Designing a minibinder against glycine cleavage system H protein

The target is glycine cleavage system H protein from Aquificota.

Target sequence: MEFPEDLLYTREHTWARQEEDGRVVIGVTEFVQRELGEISYVELPPEGEKVSQMEVIGSVESLRGVTEIYSPLSGTVMEVNELLLDDPTVINDDPYGEGWIAVVELEDPSELDRLMDAWDYQALIERELEGFSLEDDEEE

Starting binder sequence: DEEIRRRVRQLLDAKRRFKSSLREFLRSGGSAEELRAFARAAYRFLRRQEAIARDLLRRTDDPDLRRKLRRVLHFIRRVRWYLSYLEDRAQ

Modelled complex:
Amino acid sequence: MEFPEDLLYTREHTWARQEEDGRVVIGVTEFVQRELGEISYVELPPEGEKVSQMEVIGSVESLRGVTEIYSPLSGTVMEVNELLLDDPTVINDDPYGEGWIAVVELEDPSELDRLMDAWDYQALIERELEGFSLEDDEEE
Amino acid sequence: DEEIRRRVRQLLDAKRRFKSSLREFLRSGGSAEELRAFARAAYRFLRRQEAIARDLLRRTDDPDLRRKLRRVLHFIRRVRWYLSYLEDRAQ
Repeated sequence: MEFPEDLLYTREHTWARQEEDGRVVIGVTEFVQRELGEISYVELPPEGEKVSQMEVIGSVESLRGVTEIYSPLSGTVMEVNELLLDDPTVINDDPYGEGWIAVVELEDPSELDRLMDAWDYQALIERELEGFSLEDDEEE
Repeated sequence: DEEIRRRVRQLLDAKRRFKSSLREFLRSGGSAEELRAFARAAYRFLRRQEAIARDLLRRTDDPDLRRKLRRVLHFIRRVRWYLSYLEDRAQ
């Protein structure tokens, strides 16, 4: 699994790439595309929508299920990837590149400090695989 | 309110039964074909449980019930990831 070092990540498996002008490109990580298999539908946020850090802004759907897209940052949705409306499998093929979800104009740059770098996110993924135990899930 | 608690209990019971089936399958050391068949059935079951859990989350503000429902959703995501991981390694 790849963990591009120029990205920041969330525990809900979204990524952020900081661009010039205080804009941030966001998408879902490779975890999501592997979890869901072939993606059949993407719900994109409307352009102009104001979103908050870790707010649900859309969803990704396959035959296996639906996962929500959580915004890594607060701001205004400036652009969405309309290619995903025609071919959502672009997320399966290139989740960090052509499979981007939205561009957000960042409201509060300090929120970037709360996100995980690639090292922290890789450690999260490794814990999910190493620590997978059915007994650990019985705490109800 | 009472109906919601009952439906959450039913969901948790279904999760426990599924966990038992998954554990038994993993211990059996099944073939790649058996894994694919198990995974297909599991994905269909988990999708139904996911839909139930999300519906119940919309219907209750009880923090204890919401925490249990989010744990079910987290479990579903982990299992989907893990089955996909196993299928990739079997190839």

All structures and changes in binding described here are computed predictions, and none has been checked by measurement.

The first step, p.Ser84Pro, changes a serine in the binder's helix 3 that rests against target Arg34 and hydrogen-bonds to its backbone. The swap is predicted to impair binding, so the starting design remains the parent sequence, the best so far, on which each step builds and against which it is judged. Proline only grazes target Arg34 and Arg64. It cannot donate a hydrogen bond, and it probably distorts the helix.

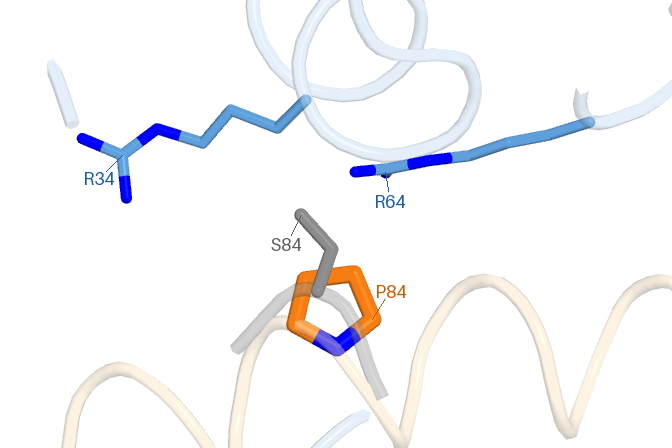
The p.Ser84Pro swap beside target Arg34 and Arg64, with the old side chain gray, the new one orange and target residues blue. The close-ups each come from a single predicted structure, whose polar contacts are dashed; a bond that most other predictions lack is treated as absent in the text.

Next, p.Tyr43Glu replaces a helix 2 tyrosine that lies against target Arg64. Predicted affinity decreases sharply, and the tyrosine stays. The variant has no reliable modelled placement on the target. Although glutamate could pair with arginine, this position seems to need the broad face of a ring more than an opposite charge.

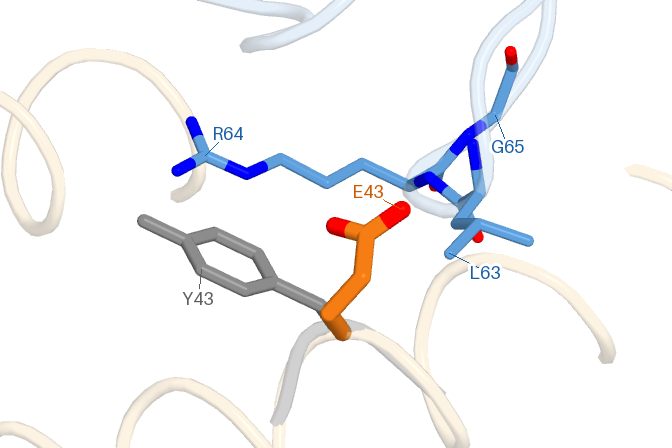
The p.Tyr43Glu swap overlaid on the parent's pose, with target Leu63, Arg64 and Gly65.

In helix 1, p.Lys15Gln removes a positive charge that brushes target Asp137 and Glu140. Predicted affinity is about the same, and the swap is not kept. Glutamine makes no lasting contact, which suggests that the lysine's loose association with the target's acidic tail contributes little.

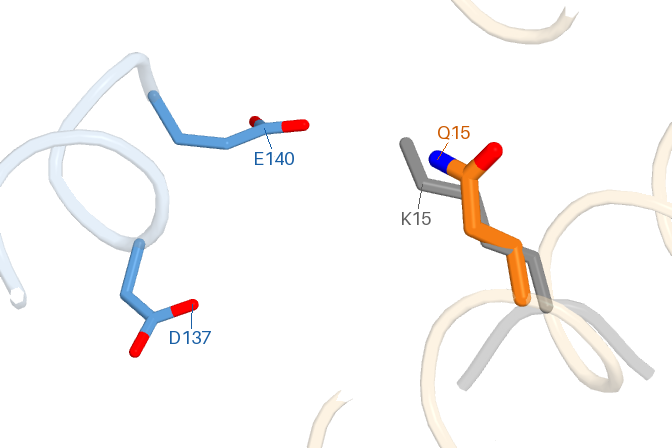
The p.Lys15Gln swap with target Asp137 and Glu140.

The swap p.Trp81Met alters a helix 3 tryptophan touching target Met1, Phe31, Arg34, Ile125 and Leu129. It is predicted to stabilize the complex and enters the parent sequence. Methionine keeps target Phe31, Arg34 and Leu129 as partners and adds Glu35, while binder Arg78 gains a hydrogen bond to the backbone of target Ser133. A flexible hydrophobic chain may fit this patch more easily than a bulky, rigid ring.

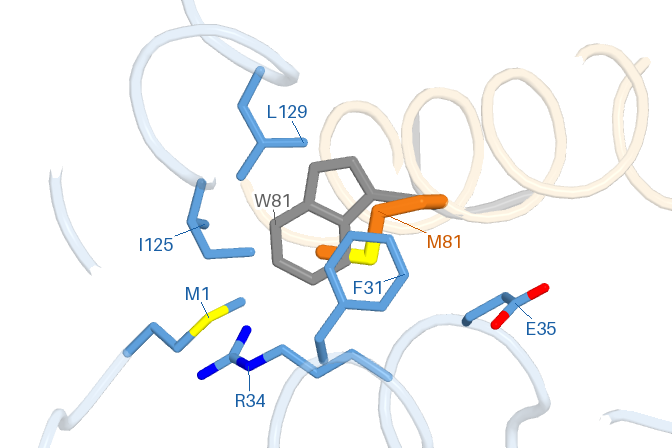
The p.Trp81Met swap among target Met1, Phe31, Arg34, Glu35, Ile125 and Leu129.

Next door, p.Arg80Val replaces an arginine that lies against target Glu35 and Arg64, forming a salt bridge with the former and a hydrogen bond to the backbone of the latter. The variant is predicted to bind far more weakly and is dropped. No dependable bound arrangement emerges, probably because short, nonpolar valine can supply neither polar interaction.

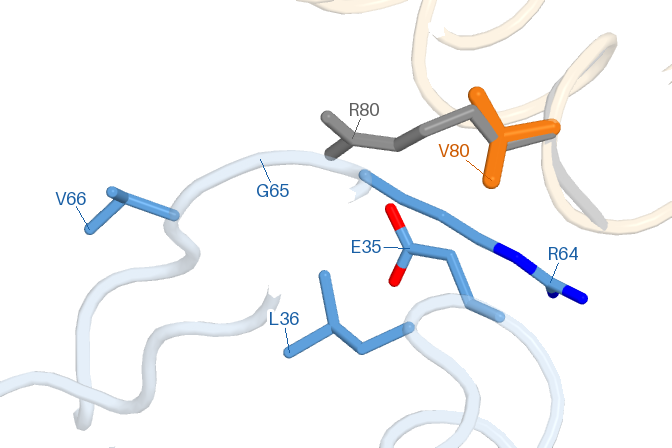
The p.Arg80Val swap overlaid on the parent's pose, with target Glu35, Leu36 and Arg64 to Val66.

In a binder loop, p.Gly29Asp changes a glycine with no stable target contact. Predicted binding is essentially unchanged, and glycine stays. Aspartate also finds no partner, so its charge presumably matters little here.

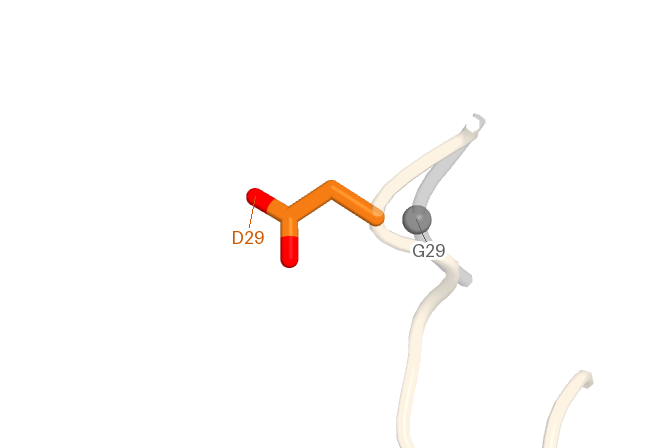
The p.Gly29Asp swap, with no target residue close enough to draw.

In helix 2, p.Glu50Gln neutralizes a glutamate that touches target Gly65 and hydrogen-bonds to the backbone of target Val66. Predicted affinity increases, and the swap is carried forward. Glutamine keeps the bond and rests against that valine, whose backbone gains a hydrogen bond from binder Arg80 and loses one from binder Arg54. An amide can both donate and accept hydrogen bonds, which probably suits an exposed strand backbone better than a negative charge does.

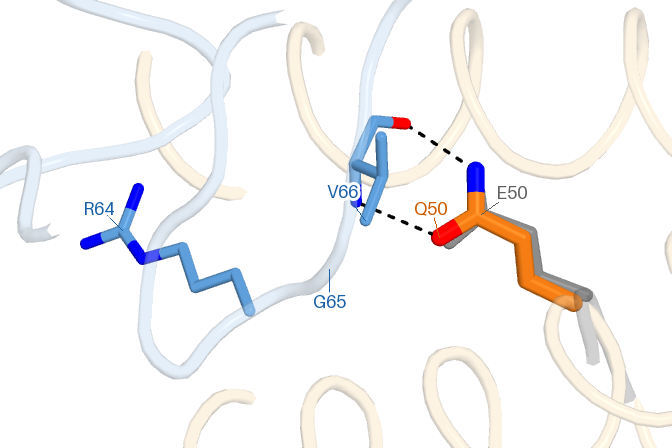
The p.Glu50Gln swap with target Arg64, Gly65 and Val66.

The swap p.Leu11Val shortens a helix 1 side chain that has no steady partner on the target. Predicted affinity barely moves, and leucine is retained. Valine likewise stays off the interface, the likely reason it makes so little difference.

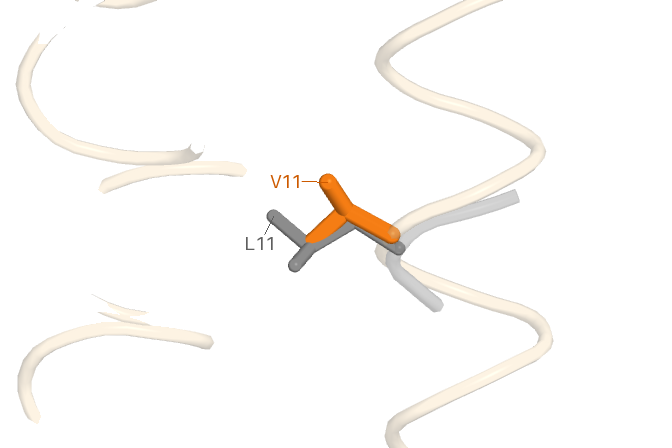
The p.Leu11Val swap, with no target residue in drawing range.

The next step combines p.Arg47Ile and p.Gln50Ile in helix 2 with p.Arg78Ser and p.Arg80His in helix 3. Binder Arg47 pairs with target Glu61 and lies along Leu63 to Gly65, while binder Gln50 bonds to target Val66. Binder Arg78 engages target Glu128, Phe132 and Ser133, and binder Arg80 holds target Glu35, Arg64 and Val66. The set is predicted to destabilize the complex greatly and is discarded. The variant cannot be placed with confidence. Removing so many polar interactions is a plausible cause, though no single swap can be blamed.

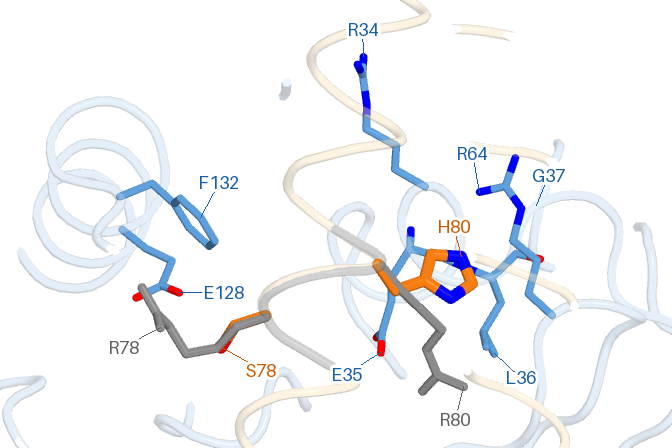
The p.Arg80His and p.Arg78Ser swaps overlaid on the parent's pose, with target residues including Glu35, Arg64, Glu128 and Phe132.

Another step combines p.Arg40Ala, p.Tyr43Phe and p.Arg47Ala in helix 2 with p.Ser84Ala in helix 3. Binder Arg40 has no steady contact, Tyr43 leans on target Arg64, Arg47 engages target Glu61 and Leu63 to Gly65, and Ser84 bonds to the backbone of target Arg34. The variant is predicted to bind more tightly and becomes the parent sequence. Phe43 and Ala47 both touch target Arg64, which gains a salt bridge with binder Glu87, while Ala84 only skims the target. The polar bonds from positions 47 and 84 disappear, and binder Met81 loses target Arg34 and Leu129. Smaller side chains may let the helices settle around target Arg64, but the swaps' individual effects cannot be separated.

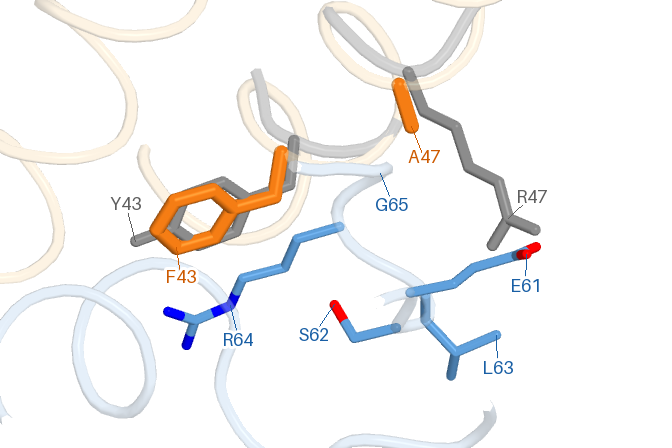
The p.Arg47Ala and p.Tyr43Phe swaps with target Glu61 to Gly65.

In helix 3, p.His74Ala trims a histidine with no persistent target contact. The swap is predicted to leave binding about the same and is not adopted. Alanine makes no contact either. A salt bridge between binder Arg16 and target Glu139 disappears, apparently at little cost.

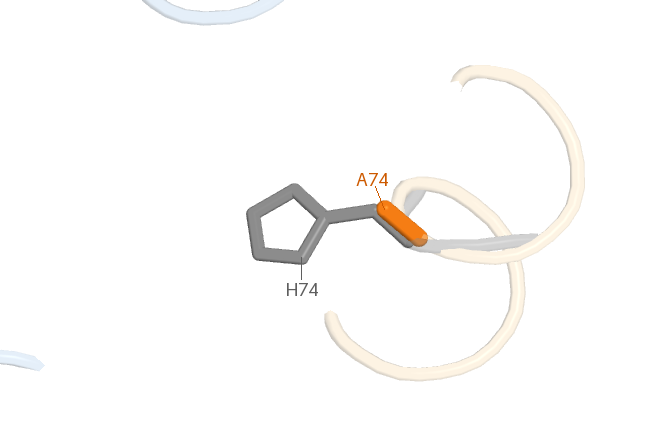
The p.His74Ala swap, with no target residue near enough to show.

The swap p.Leu12Arg puts a charge at a helix 1 position that lacks a regular target partner. Predicted affinity holds level, and leucine stays. Arginine reaches target Glu140 and hydrogen-bonds to its backbone, but the very end of the chain may be too mobile to offer a useful grip.

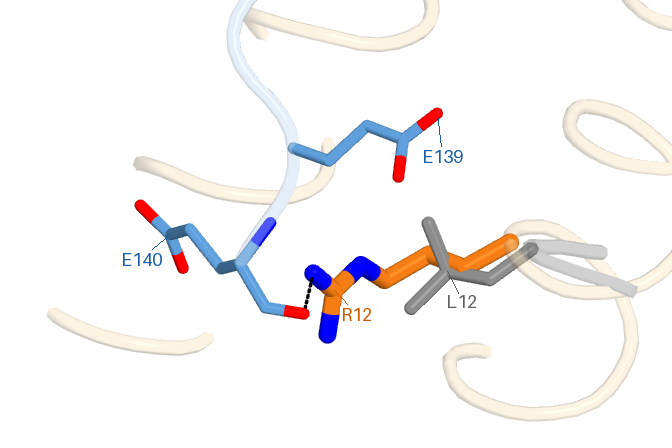
The p.Leu12Arg swap with target Glu139 and Glu140.

In helix 2, p.Leu46Met replaces a leucine without lasting target contacts. The complex is predicted to be about as stable as before, so the parent sequence stands. Methionine also stays off the target. Binder Arg23 and Arg71 gain salt bridges to target Glu135 and Glu140, respectively, again suggesting that extra links to the tail add little.

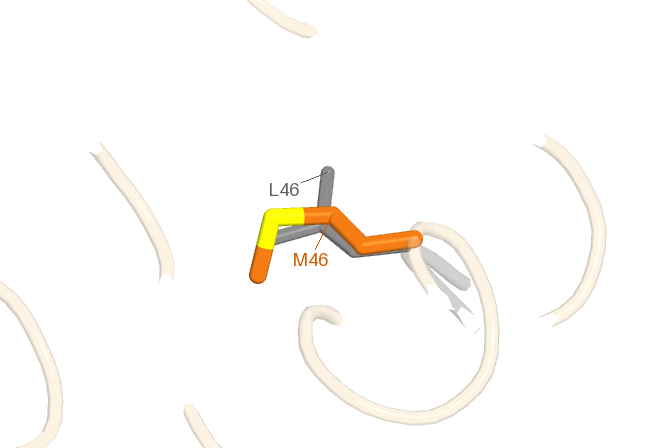
The p.Leu46Met swap, with no target residue close enough to draw.

The swap p.Arg9Glu reverses the charge of a helix 1 residue that has no steady hold on the target. Predicted binding hardly changes, and the swap is left behind. Glutamate makes no contact, and is presumably too far from the target's acidic groups to be noticeably repelled.

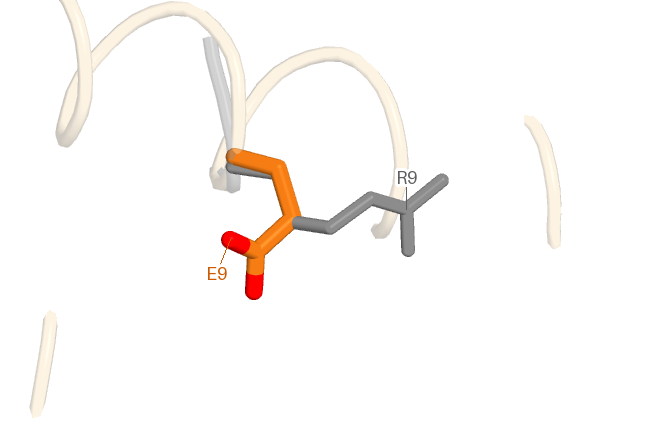
The p.Arg9Glu swap, with no target residue in drawing range.

The next step tries p.Arg80Val in the current parent sequence, where the arginine pairs with target Glu35 and bonds to the backbones of target Arg64 and Val66. It is predicted to impair binding, and arginine stays. This time the variant can be placed, with valine touching only target Glu35. The intervening swaps may cushion the loss, but they do not appear to replace the arginine's polar network.

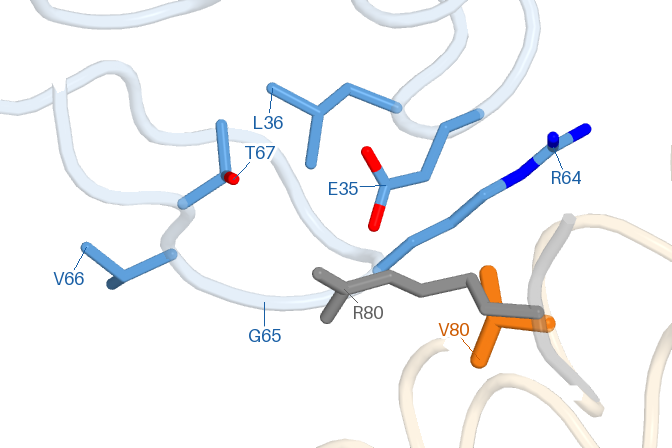
The p.Arg80Val swap with target Glu35, Leu36 and Arg64 to Thr67.

Also in helix 3, p.Ile76Leu changes an isoleucine with no stable target contact. It is predicted to improve binding and is kept. Leucine makes no steady contact itself, though binder Arg80 now touches target Leu36 and binder Arg23 pairs with target Glu135. These contacts do not clearly explain the gain. Leucine favors helices more than isoleucine does and may seat helix 3 better.

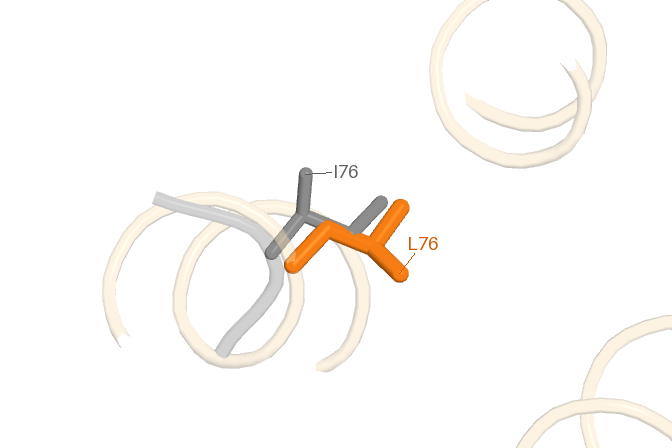
The p.Ile76Leu swap, with no target residue near enough to show.

The best design overall carries p.Arg40Ala, p.Tyr43Phe, p.Arg47Ala, p.Glu50Gln, p.Ile76Leu, p.Trp81Met and p.Ser84Ala, and is predicted to bind far more tightly than the starting design.

Final binder sequence: DEEIRRRVRQLLDAKRRFKSSLREFLRSGGSAEELRAFAAAAFRFLARQQAIARDLLRRTDDPDLRRKLRRVLHFLRRVRMYLAYLEDRAQ

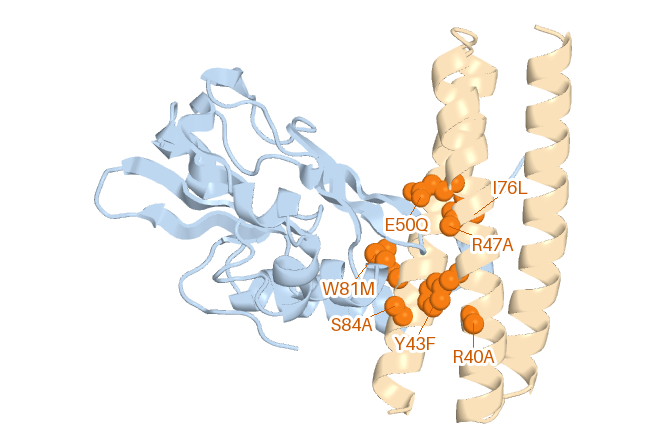
The whole final complex, with the target pale blue, the binder pale orange and side chains that differ from the start as orange spheres.

The predictions favor a binder whose helices 2 and 3 grip target Glu35 and the stretch from Arg64 to Val66. On the binder, that means arginine at 80 to link those sites, an aromatic ring at 43 against target Arg64, and a neutral amide at 50 facing the strand backbone. Methionine is preferred to tryptophan at 81, beside target Phe31, and leucine to isoleucine at 76. Alanines at 40, 47 and 84 and phenylalanine in place of Tyr43 are supported only as a group.

In the final model, binder Arg54 also pairs with target Glu68, binder Arg77 with target Glu12 and Glu35, and binder Asp88 with target Arg34. Binder Tyr82 and Tyr85 cover target Phe132 and Leu129. None of these binder positions is varied, so their importance is untested. Extra contacts with the acidic tail bring little predicted benefit by themselves, and the predictions argue against proline at 84, glutamate at 43 and a short nonpolar side chain at 80.